Mutating a nanobody against an extradiol dioxygenase domain protein

The target is an extradiol ring-cleavage dioxygenase class III enzyme subunit B domain-containing protein from Halomonadaceae.

Target sequence: MLHSLFISHGSPSLVLSDHPARDFLVALGKRLPRPKGALVISAHFETPNLTLGSAAHPETLHDFYGFPEALYRMHYPAPGMPDTARDLAQALQENGIDAALDPSRPLDHGVWSPLSLLWPDAKVPLLPVSVPIALDTDQQLKIAARLGEYAERENLWLVGSGAATHNLGDRKTEFAEPDAWAREFHAWARDTAEAGDLKAIANWQRLAPHARYAHPTPEHFLPLLMSMGAMRGQPMQALHESFSFGNLSMLVLASASLASSWKQAA

Starting nanobody, numbered sequentially along the chain: QVQLVESGGGMVQPGGSLRLSCAASGFTFKNIKMSWVRRAPGKGPEWVSTINYNGSYANYADSVKGRFTISRDNAKNTLYLQMNSLKPEDTALYYCAAKGSDGGFEHWGQGTQVTVSS

The two are predicted to dock like this:
Amino acid sequence: MLHSLFISHGSPSLVLSDHPARDFLVALGKRLPRPKGALVISAHFETPNLTLGSAAHPETLHDFYGFPEALYRMHYPAPGMPDTARDLAQALQENGIDAALDPSRPLDHGVWSPLSLLWPDAKVPLLPVSVPIALDTDQQLKIAARLGEYAERENLWLVGSGAATHNLGDRKTEFAEPDAWAREFHAWARDTAEAGDLKAIANWQRLAPHARYAHPTPEHFLPLLMSMGAMRGQPMQALHESFSFGNLSMLVLASASLASSWKQAA
Amino acid sequence: QVQLVESGGGMVQPGGSLRLSCAASGFTFKNIKMSWVRRAPGKGPEWVSTINYNGSYANYADSVKGRFTISRDNAKNTLYLQMNSLKPEDTALYYCAAKGSDGGFEHWGQGTQVTVSS
């Protein structure tokens, strides 16, 4: 059974915030078991075709500007998984999927910001996985299914880090109420993931309400799509729902396996 | 304070070449993906090209693919756009743009004019 999370990673400033999503991620890390390693699909690792980070000691990338100085001092020294990255690339190639290796890929804030809350000691090894932005949704789902099979076989977690809604042009103050378009897209994404509806998610740009407005560019949604693809039609469960900066969904979804662990640890 | 200063524009005949530069300051340039955007007379902004933080990946609008090359020199905090085989349709004000990840701020320079005419 695959252990998988989709995390809306929010603003880089989430780690410094009083927002309920921050407290939820801290609590989630305390209550869940710890994986021996995780594949992390980050919205901020954009490549045309699939690329795997293969650094042994990936650096911390501060891929933002205009934030408090404290964020630029943060370092998340989680180990990489270079042997696993090479093994995964070979397994993918045997299934007709070309995957490049990037031996210098750092951890972007989509990785370290939410994971610094989940696993603050930075001891869980991480394998960064790109969003392959040049591929269509059917190809993205096929790749995700192979990633999910590999992660399940190797007893690794699969974590998608993105956003259920992402229109920074319609950002409000941190605790403002969401607009109807944000609530409606969020609800569609949640319900689709909870149904395990791969046909609906493959057509999200056409089927989801407000799809173009909620994601003027698709990269922040692709980790949710790929997390669902990795689950191969098994439903996910929403463990947390809130909004940050008005319209930025902070949805967190989990595989049934992790949702059960969350409920039992209460 | 973020500053982006474009240069290298000018007048050129069809089929000619120009190289645009963008000098960046006020942020850690080497960590940020950068874009070129253009605005033709009477039209809205059109995305031209984007390059990732270390220059290992670039993408282009279909209208310029094969003719334009984006590059960066992180040691000099400078973004470039090499424009070859220029067409009258490439006439526009060209902007260097920095989009902060999830931080919400987008900064554009003043732009540099490229005019392609026979």
């Amino acid at each position: 059974m695959l252990h998988s999370l989709f995390i809306s990673h929010g603003s880089p400033s989430l780690v410094l915030s009083d927002h309920p999503a921050r407290d939820f991620l801290v609590a989630l890390g305390k209550r869940l078991p710890r994986p021996k390693g995780a594949l992390v699909i980050s919205a901020h690792f954009e490549t045309p075709n699939l690329t795997l980070g293969s650094a042994a000691h990936p650096e911390t990338l501060h891929d933002f500007y205009g934030f408090p100085e404290a964020l630029y001092r943060m370092h998340y020294p989680a180990p990489g998984m270079p042997d696993t990255a090479r093994d995964l690339a070979q397994a993918l190639q045997e299934n007709g999927i070309d995957a490049a290796l990037d031996p210098s890929r750092p951890l972007d804030h989509g990785v370290w910001s939410p994971l610094s809350l989940l696993w603050p000691d930075a001891k869980v090894p991480l394998l960064p996985v790109s969003v392959p932005i040049a591929l269509d949704t059917d190809q993205q789902l096929k790749i995700a299914a192979r990633l999910g099979e590999y992660a399940e076989r190797e007893n690794l977690w699969l974590v998608g880090s993105g956003a259920a809604t992402h229109n920074l042009g319609d950002r409000k103050t941190e605790f403002a109420e969401p607009d109807a378009w944000a609530r409606e897209f969020h609800a569609w994404a949640r319900d689709t993931a909870e149904a395990g509806d791969l046909k609906a998610i493959a057509n999200w740009q056409r089927l989801a309400p407000h799809a173009r407005y909620a994601h003027p560019t698709p990269e922040h949604f692709l980790p949710l799509l790929m997390s669902m693809g990795a689950m191969r039609g098994q439903p996910m469960q929403a463990l947390h729902e809130s909004f940050s900066f008005g319209n930025l969904s902070m949805l967190v979804l989990a595989s049934a396996s992790l949702a059960s662990s969350w409920k039992q640890a209460a | 304070q973020v500053q982006l200063v474009e240069s290298g524009g000018g007048m050129v005949q069809p089929g000619g070449s120009l190289r645009l530069s963008c000098a960046a300051s006020g942020f850690t340039f080497k960590n940020i993906k950068m874009s070129w955007v253009r605005r033709a007379p009477g039209k809205g902004p059109e995305w031209v090209s984007t390059i990732n933080y270390n220059g290992s990946y670039a993408n282009y609008a279909d209208s310029v693919k094969g003719r334009f090359t984006i590059s960066r020199d992180n040691a000099k905090n400078t973004l470039y756009l090499q424009m070859n085989s220029l067409k009258p349709e490439d006439t526009a004000l060209y902007y260097c743009a920095a989009k902060g990840s999830d931080g919400g701020f987008e900064h554009w320079g003043q732009g540099t004019q490229v005019t392609v005419s026979s």

All structures and changes in binding described here come from computation, not experiment.

What happens with G103→H in the binder's CDR3, where glycine only grazes target F67, L168 and R171?

Prediction: The modelled interface improves, and this variant becomes the current lead. H103 makes a backbone hydrogen bond with target R171. Binder D102 loses its hydrogen bonds to target H9, H44 and H166, while binder G100 and D102 bond backbone to backbone with target Y65 and binder S101 packs against it. Replacing a flexible glycine may favor a loop shape that follows Y65.

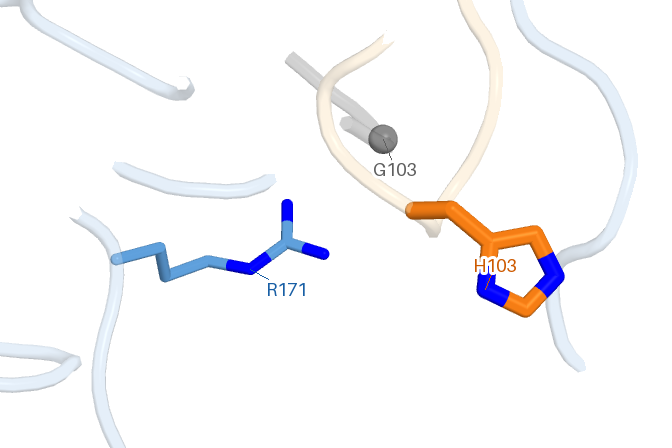
G103→H near target R171, with the old binder laid onto the new pose, the old residue in gray, the new in orange and the target in blue. Only one of the repeated predictions is pictured each time, with dashes for its possible hydrogen bonds; the text counts only contacts that most of the models share.

What about Y57→W in CDR2, where the tyrosine rests on target T47 and P48?

Prediction: The predicted effect is negative, so Y57 stays. Tryptophan keeps those contacts and reaches target I133, but binder D102 loses its backbone bond with target Y65 and its contact with target G66. The larger ring may shift the binder at CDR3's expense.

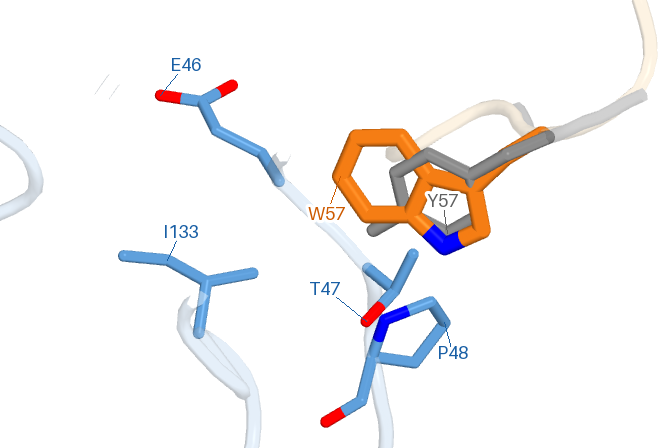
Y57→W beside target T47, P48 and I133.

How does H103→D fare, replacing the histidine that has a backbone hydrogen bond with target R171?

Prediction: The modelled interface is about as good as before, and H103 is retained. Aspartate trades the bond for packing against target F67 and R171. Since such different side chains perform alike, the earlier gain may owe more to removing glycine than to adding histidine.

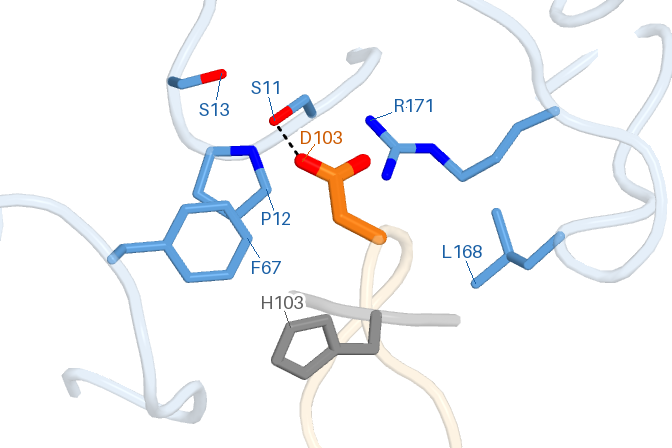
H103→D near target F67, L168 and R171, with the old binder laid onto the new pose.

In CDR1, I32 lies against target D63, F64 and Y65. What does I32→S do?

Prediction: The modelled interface deteriorates sharply, and the mutation is dropped. The binder cannot be placed reliably, so its new contacts are unknown. Small, polar serine probably fails to replace isoleucine's hydrophobic packing.

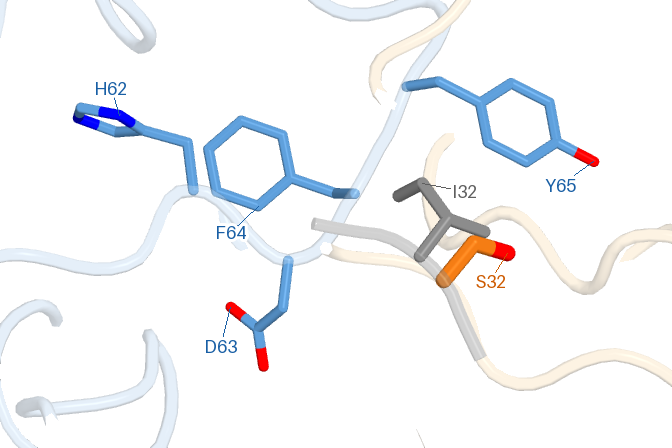
I32→S beside target D63, F64 and Y65.

What if N54→S in CDR2 is combined with F105→R in CDR3? N54 has no lasting target contact, and F105 only brushes target Y65.

Prediction: Together they have a positive predicted effect, and both enter the current lead. S54 still lacks a stable partner and R105 remains at the edge of Y65, while binder Y57 gains a hydrogen bond to target T51. The mutated residues' contacts do not explain the gain, and this variant alone cannot assign it to either.

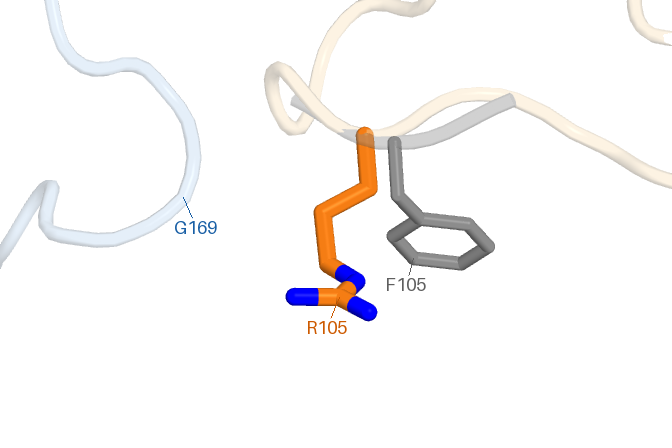
F105→R near target G169.

Y53 in CDR2 sits against target L61 and P106. What follows from Y53→R?

Prediction: The modelled interface deteriorates, so the tyrosine is kept. Arginine touches the same residues but brings its positive charge close to target R105, a likely source of repulsion. Binder Y57 also exchanges target T47 and T51 for I133, and a new backbone hydrogen bond between binder H107 and target Y65 apparently does not compensate.

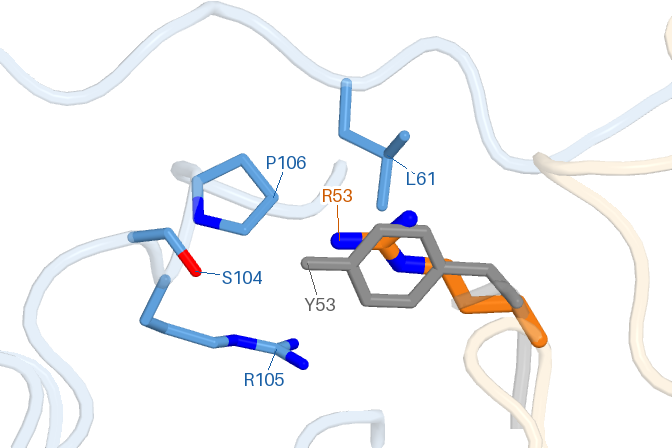
Y53→R among target L61, S104, R105 and P106.

What does I32→Y do, putting an aromatic ring where isoleucine meets target D63, F64 and Y65?

Prediction: The predicted effect is strongly negative, and I32 stays. No trustworthy placement of the binder emerges. With both serine and tyrosine faring badly, the site seems to need a nonpolar side chain of about isoleucine's size.

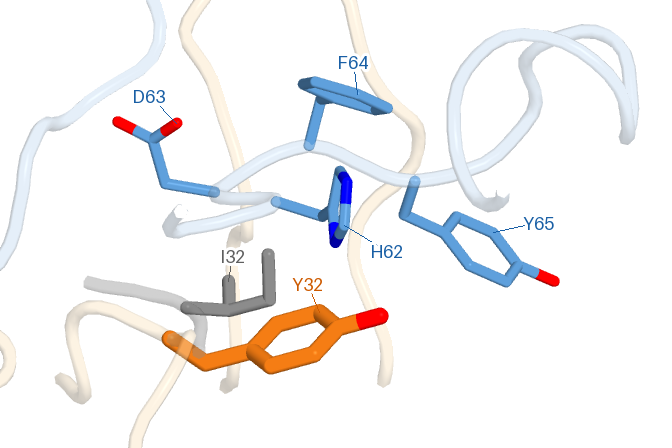
I32→Y beside target D63, F64 and Y65.

Binder R105 makes only glancing contact with target Y65. How does R105→K compare?

Prediction: The predicted effect is neutral, and the current lead keeps arginine. Lysine touches Y65 just as lightly, and binder Y57 loses its hydrogen bond to target T51 at no evident cost. Either long, positively charged side chain appears to suit this position.

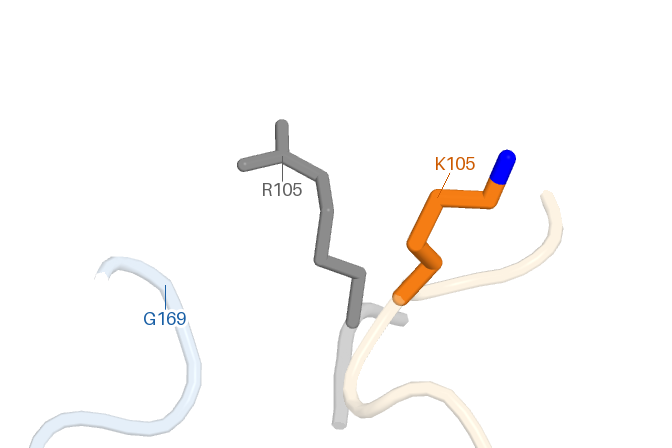
R105→K near target G169.

Binder D102 in CDR3 bonds backbone to backbone with target Y65, lies against G66 and F67, and has a backbone hydrogen bond with R171. What comes of D102→E?

Prediction: The modelled interface holds about level, and D102 is retained. Glutamate preserves the Y65, G66 and F67 contacts but loses the R171 bond, while binder Y57 lets go of target T47 and T51. Backbone pairing probably matters more here than side-chain length.

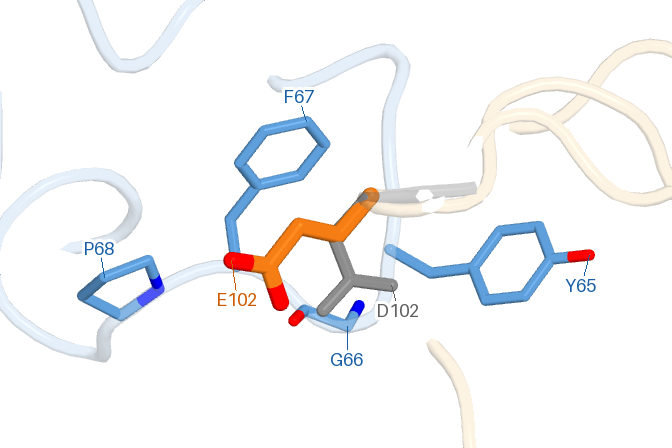
D102→E alongside target Y65, G66 and F67.

What happens with R105→F, which returns the residue skimming target Y65 to phenylalanine while binder S54 remains?

Prediction: There is a large deterioration in the modelled interface, so R105 stays. Phenylalanine settles against target R171, and CDR3's contacts change: G100 and S101 lose their hold on target Y65, S101 meets target F64, and D102 bonds to target H166. Binder Y57 swaps target T51 for I133. The ring may draw the loop away from Y65, and this reversal points to F105→R as the useful half of the earlier pair.

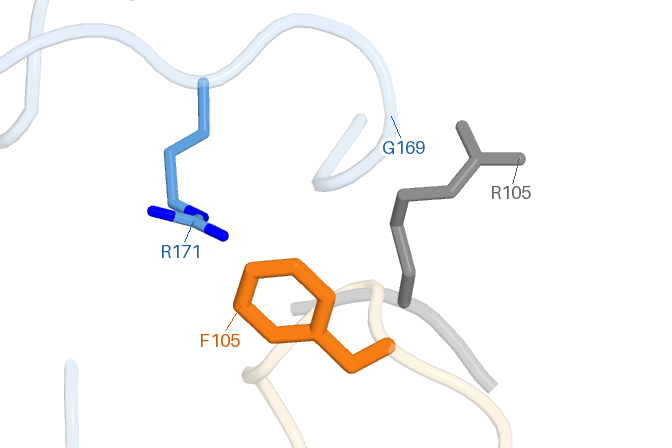
R105→F near target G169 and R171.

How do N31→F and S101→H work together? N31 in CDR1 touches target L61 and H62 and hydrogen-bonds to the H62 backbone, while S101 in CDR3 rests on target Y65.

Prediction: Their predicted effect is strongly negative, and neither is kept. F31 retains the packing, but its side chain cannot form the hydrogen bond. H101 contacts target P12 instead of Y65, binder D102 loses its Y65 bond and G66 contact, and binder Y57 trades target T51 for I133. The lost CDR1 bond, the disturbed CDR3 or both could be responsible.

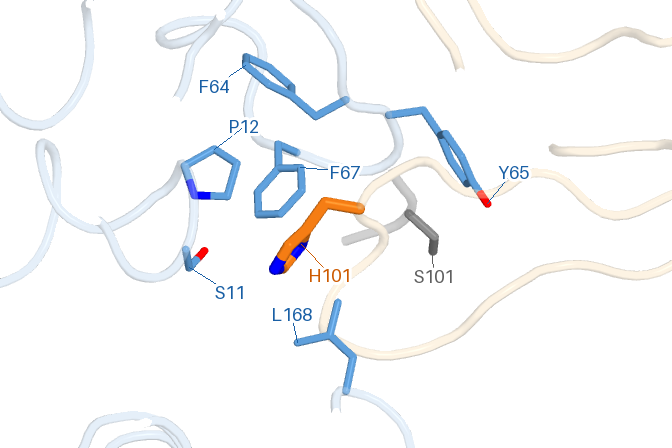
S101→H among target P12, F64, Y65 and F67.

N52 in CDR2 has no consistent contact with the target. What does N52→D bring?

Prediction: The modelled interface improves greatly, making this variant the current lead. D52 has no stable target contact either, but binder Y57 now hydrogen-bonds to the target's D102 in place of T51, and binder N59 packs against target I133. The benefit seems indirect, perhaps through CDR2's shape or charge, and the contacts do not fully explain its size.

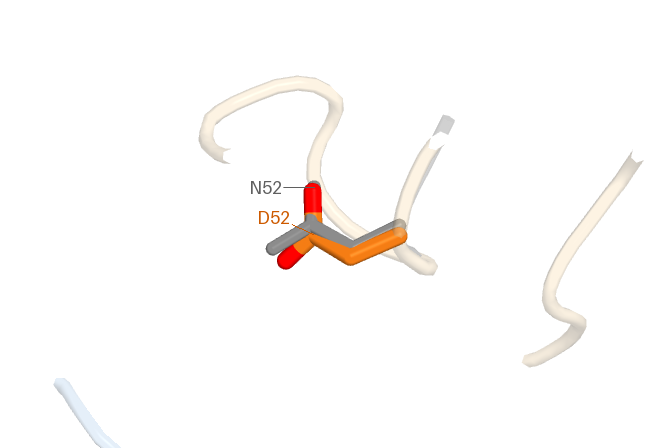
N52→D, with no target residue close enough to be drawn.

What is the effect of S101→D, where the CDR3 serine leans on target Y65?

Prediction: The modelled interface is neither better nor worse, and serine stays. Aspartate still packs against Y65, although binder D102 loses its backbone bond with that residue. A negative charge seems tolerable here.

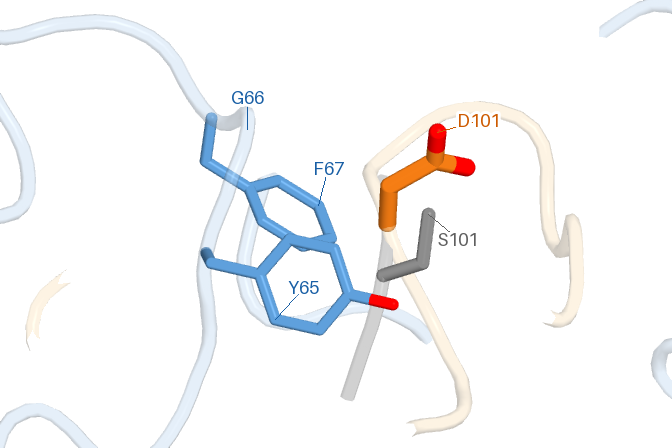
S101→D beside target Y65, G66 and F67.

And what of S101→N, which puts an amide at the same contact with target Y65?

Prediction: Little changes in predicted binding, so the current lead stands. Asparagine keeps the Y65 contact, while binder D102 no longer packs against target G66. This position appears to accept several small polar side chains.

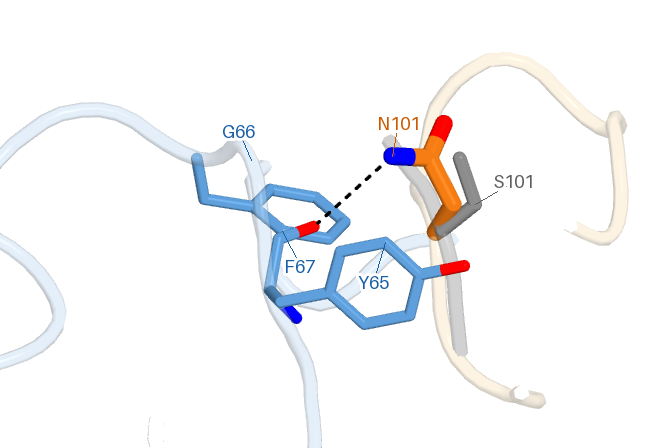
S101→N beside target Y65, G66 and F67.

What results from K33→Y with Y57→I? K33 in CDR1 forms a salt bridge with target E46, and Y57 in CDR2 lies on target T47 and P48 while hydrogen-bonding to target D102.

Prediction: The modelled interface deteriorates severely, and both mutations are discarded. Y33 hydrogen-bonds to target R105 and the backbone of target H44, and I57 keeps only T47. Binder K99 takes up a salt bridge with E46, and binder N59 meets P48. These substitutes probably fall short of the contacts they replace, though the loss cannot be pinned on either mutation.

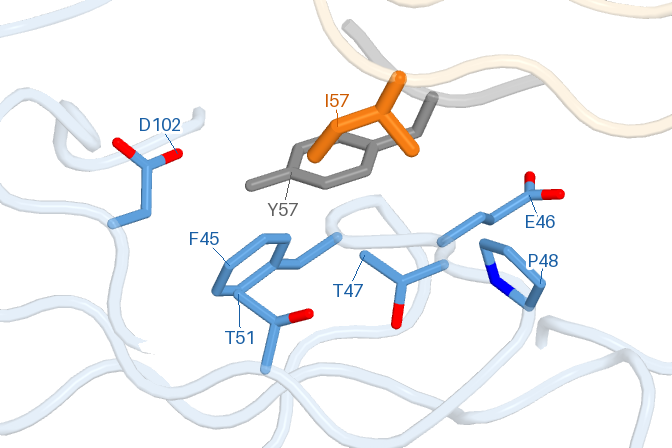
Y57→I near target T47, P48, T51 and D102.

The best design overall carries N52→D, N54→S, G103→H and F105→R. Its interface is modelled with confidence and is predicted to be far better than the starting one.

Final nanobody: QVQLVESGGGMVQPGGSLRLSCAASGFTFKNIKMSWVRRAPGKGPEWVSTIDYSGSYANYADSVKGRFTISRDNAKNTLYLQMNSLKPEDTALYYCAAKGSDHGREHWGQGTQVTVSS

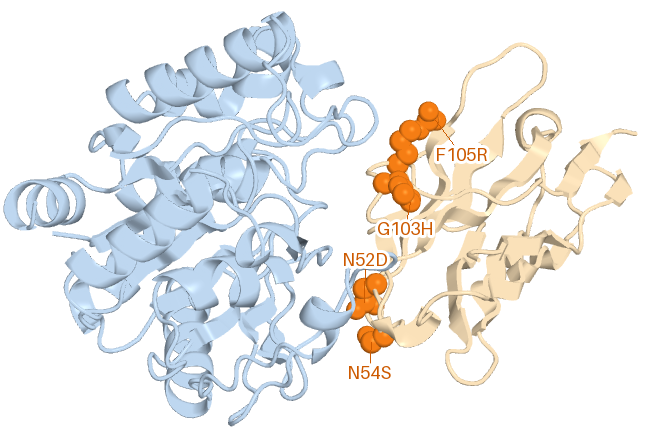
The whole final complex, with the target pale blue, the binder pale orange and the side chains that differ from the start as orange spheres.

What does this target want from a binder?

The predictions favor a binder that surrounds target Y65. Binder V2, F27, I32, A98, S101 and H107 pack against it, and A98, G100, D102 and H107 supply hydrogen bonds, mostly involving backbone. Position 32 appears to need a medium-sized hydrophobic side chain. Around this core, the favored design keeps an amide at 31 for the target's H62 backbone, a positive charge at 33 for target E46, and tyrosines at 53 for target L61 and P106 and at 57 for target T47, P48 and D102. The case for N31 and K33 is less certain, since each is changed only as part of a pair.

The predicted gains arise at binder positions with little direct contact: aspartate at 52, histidine or aspartate in place of glycine at 103, and arginine or lysine at 105. Small polar residues at 101 and either acid at 102 are tolerated. The predictions disfavor serine or tyrosine at 32, arginine at 53 beside target R105, tryptophan at 57 and phenylalanine at 105, as well as the pairs N31→F with S101→H and K33→Y with Y57→I.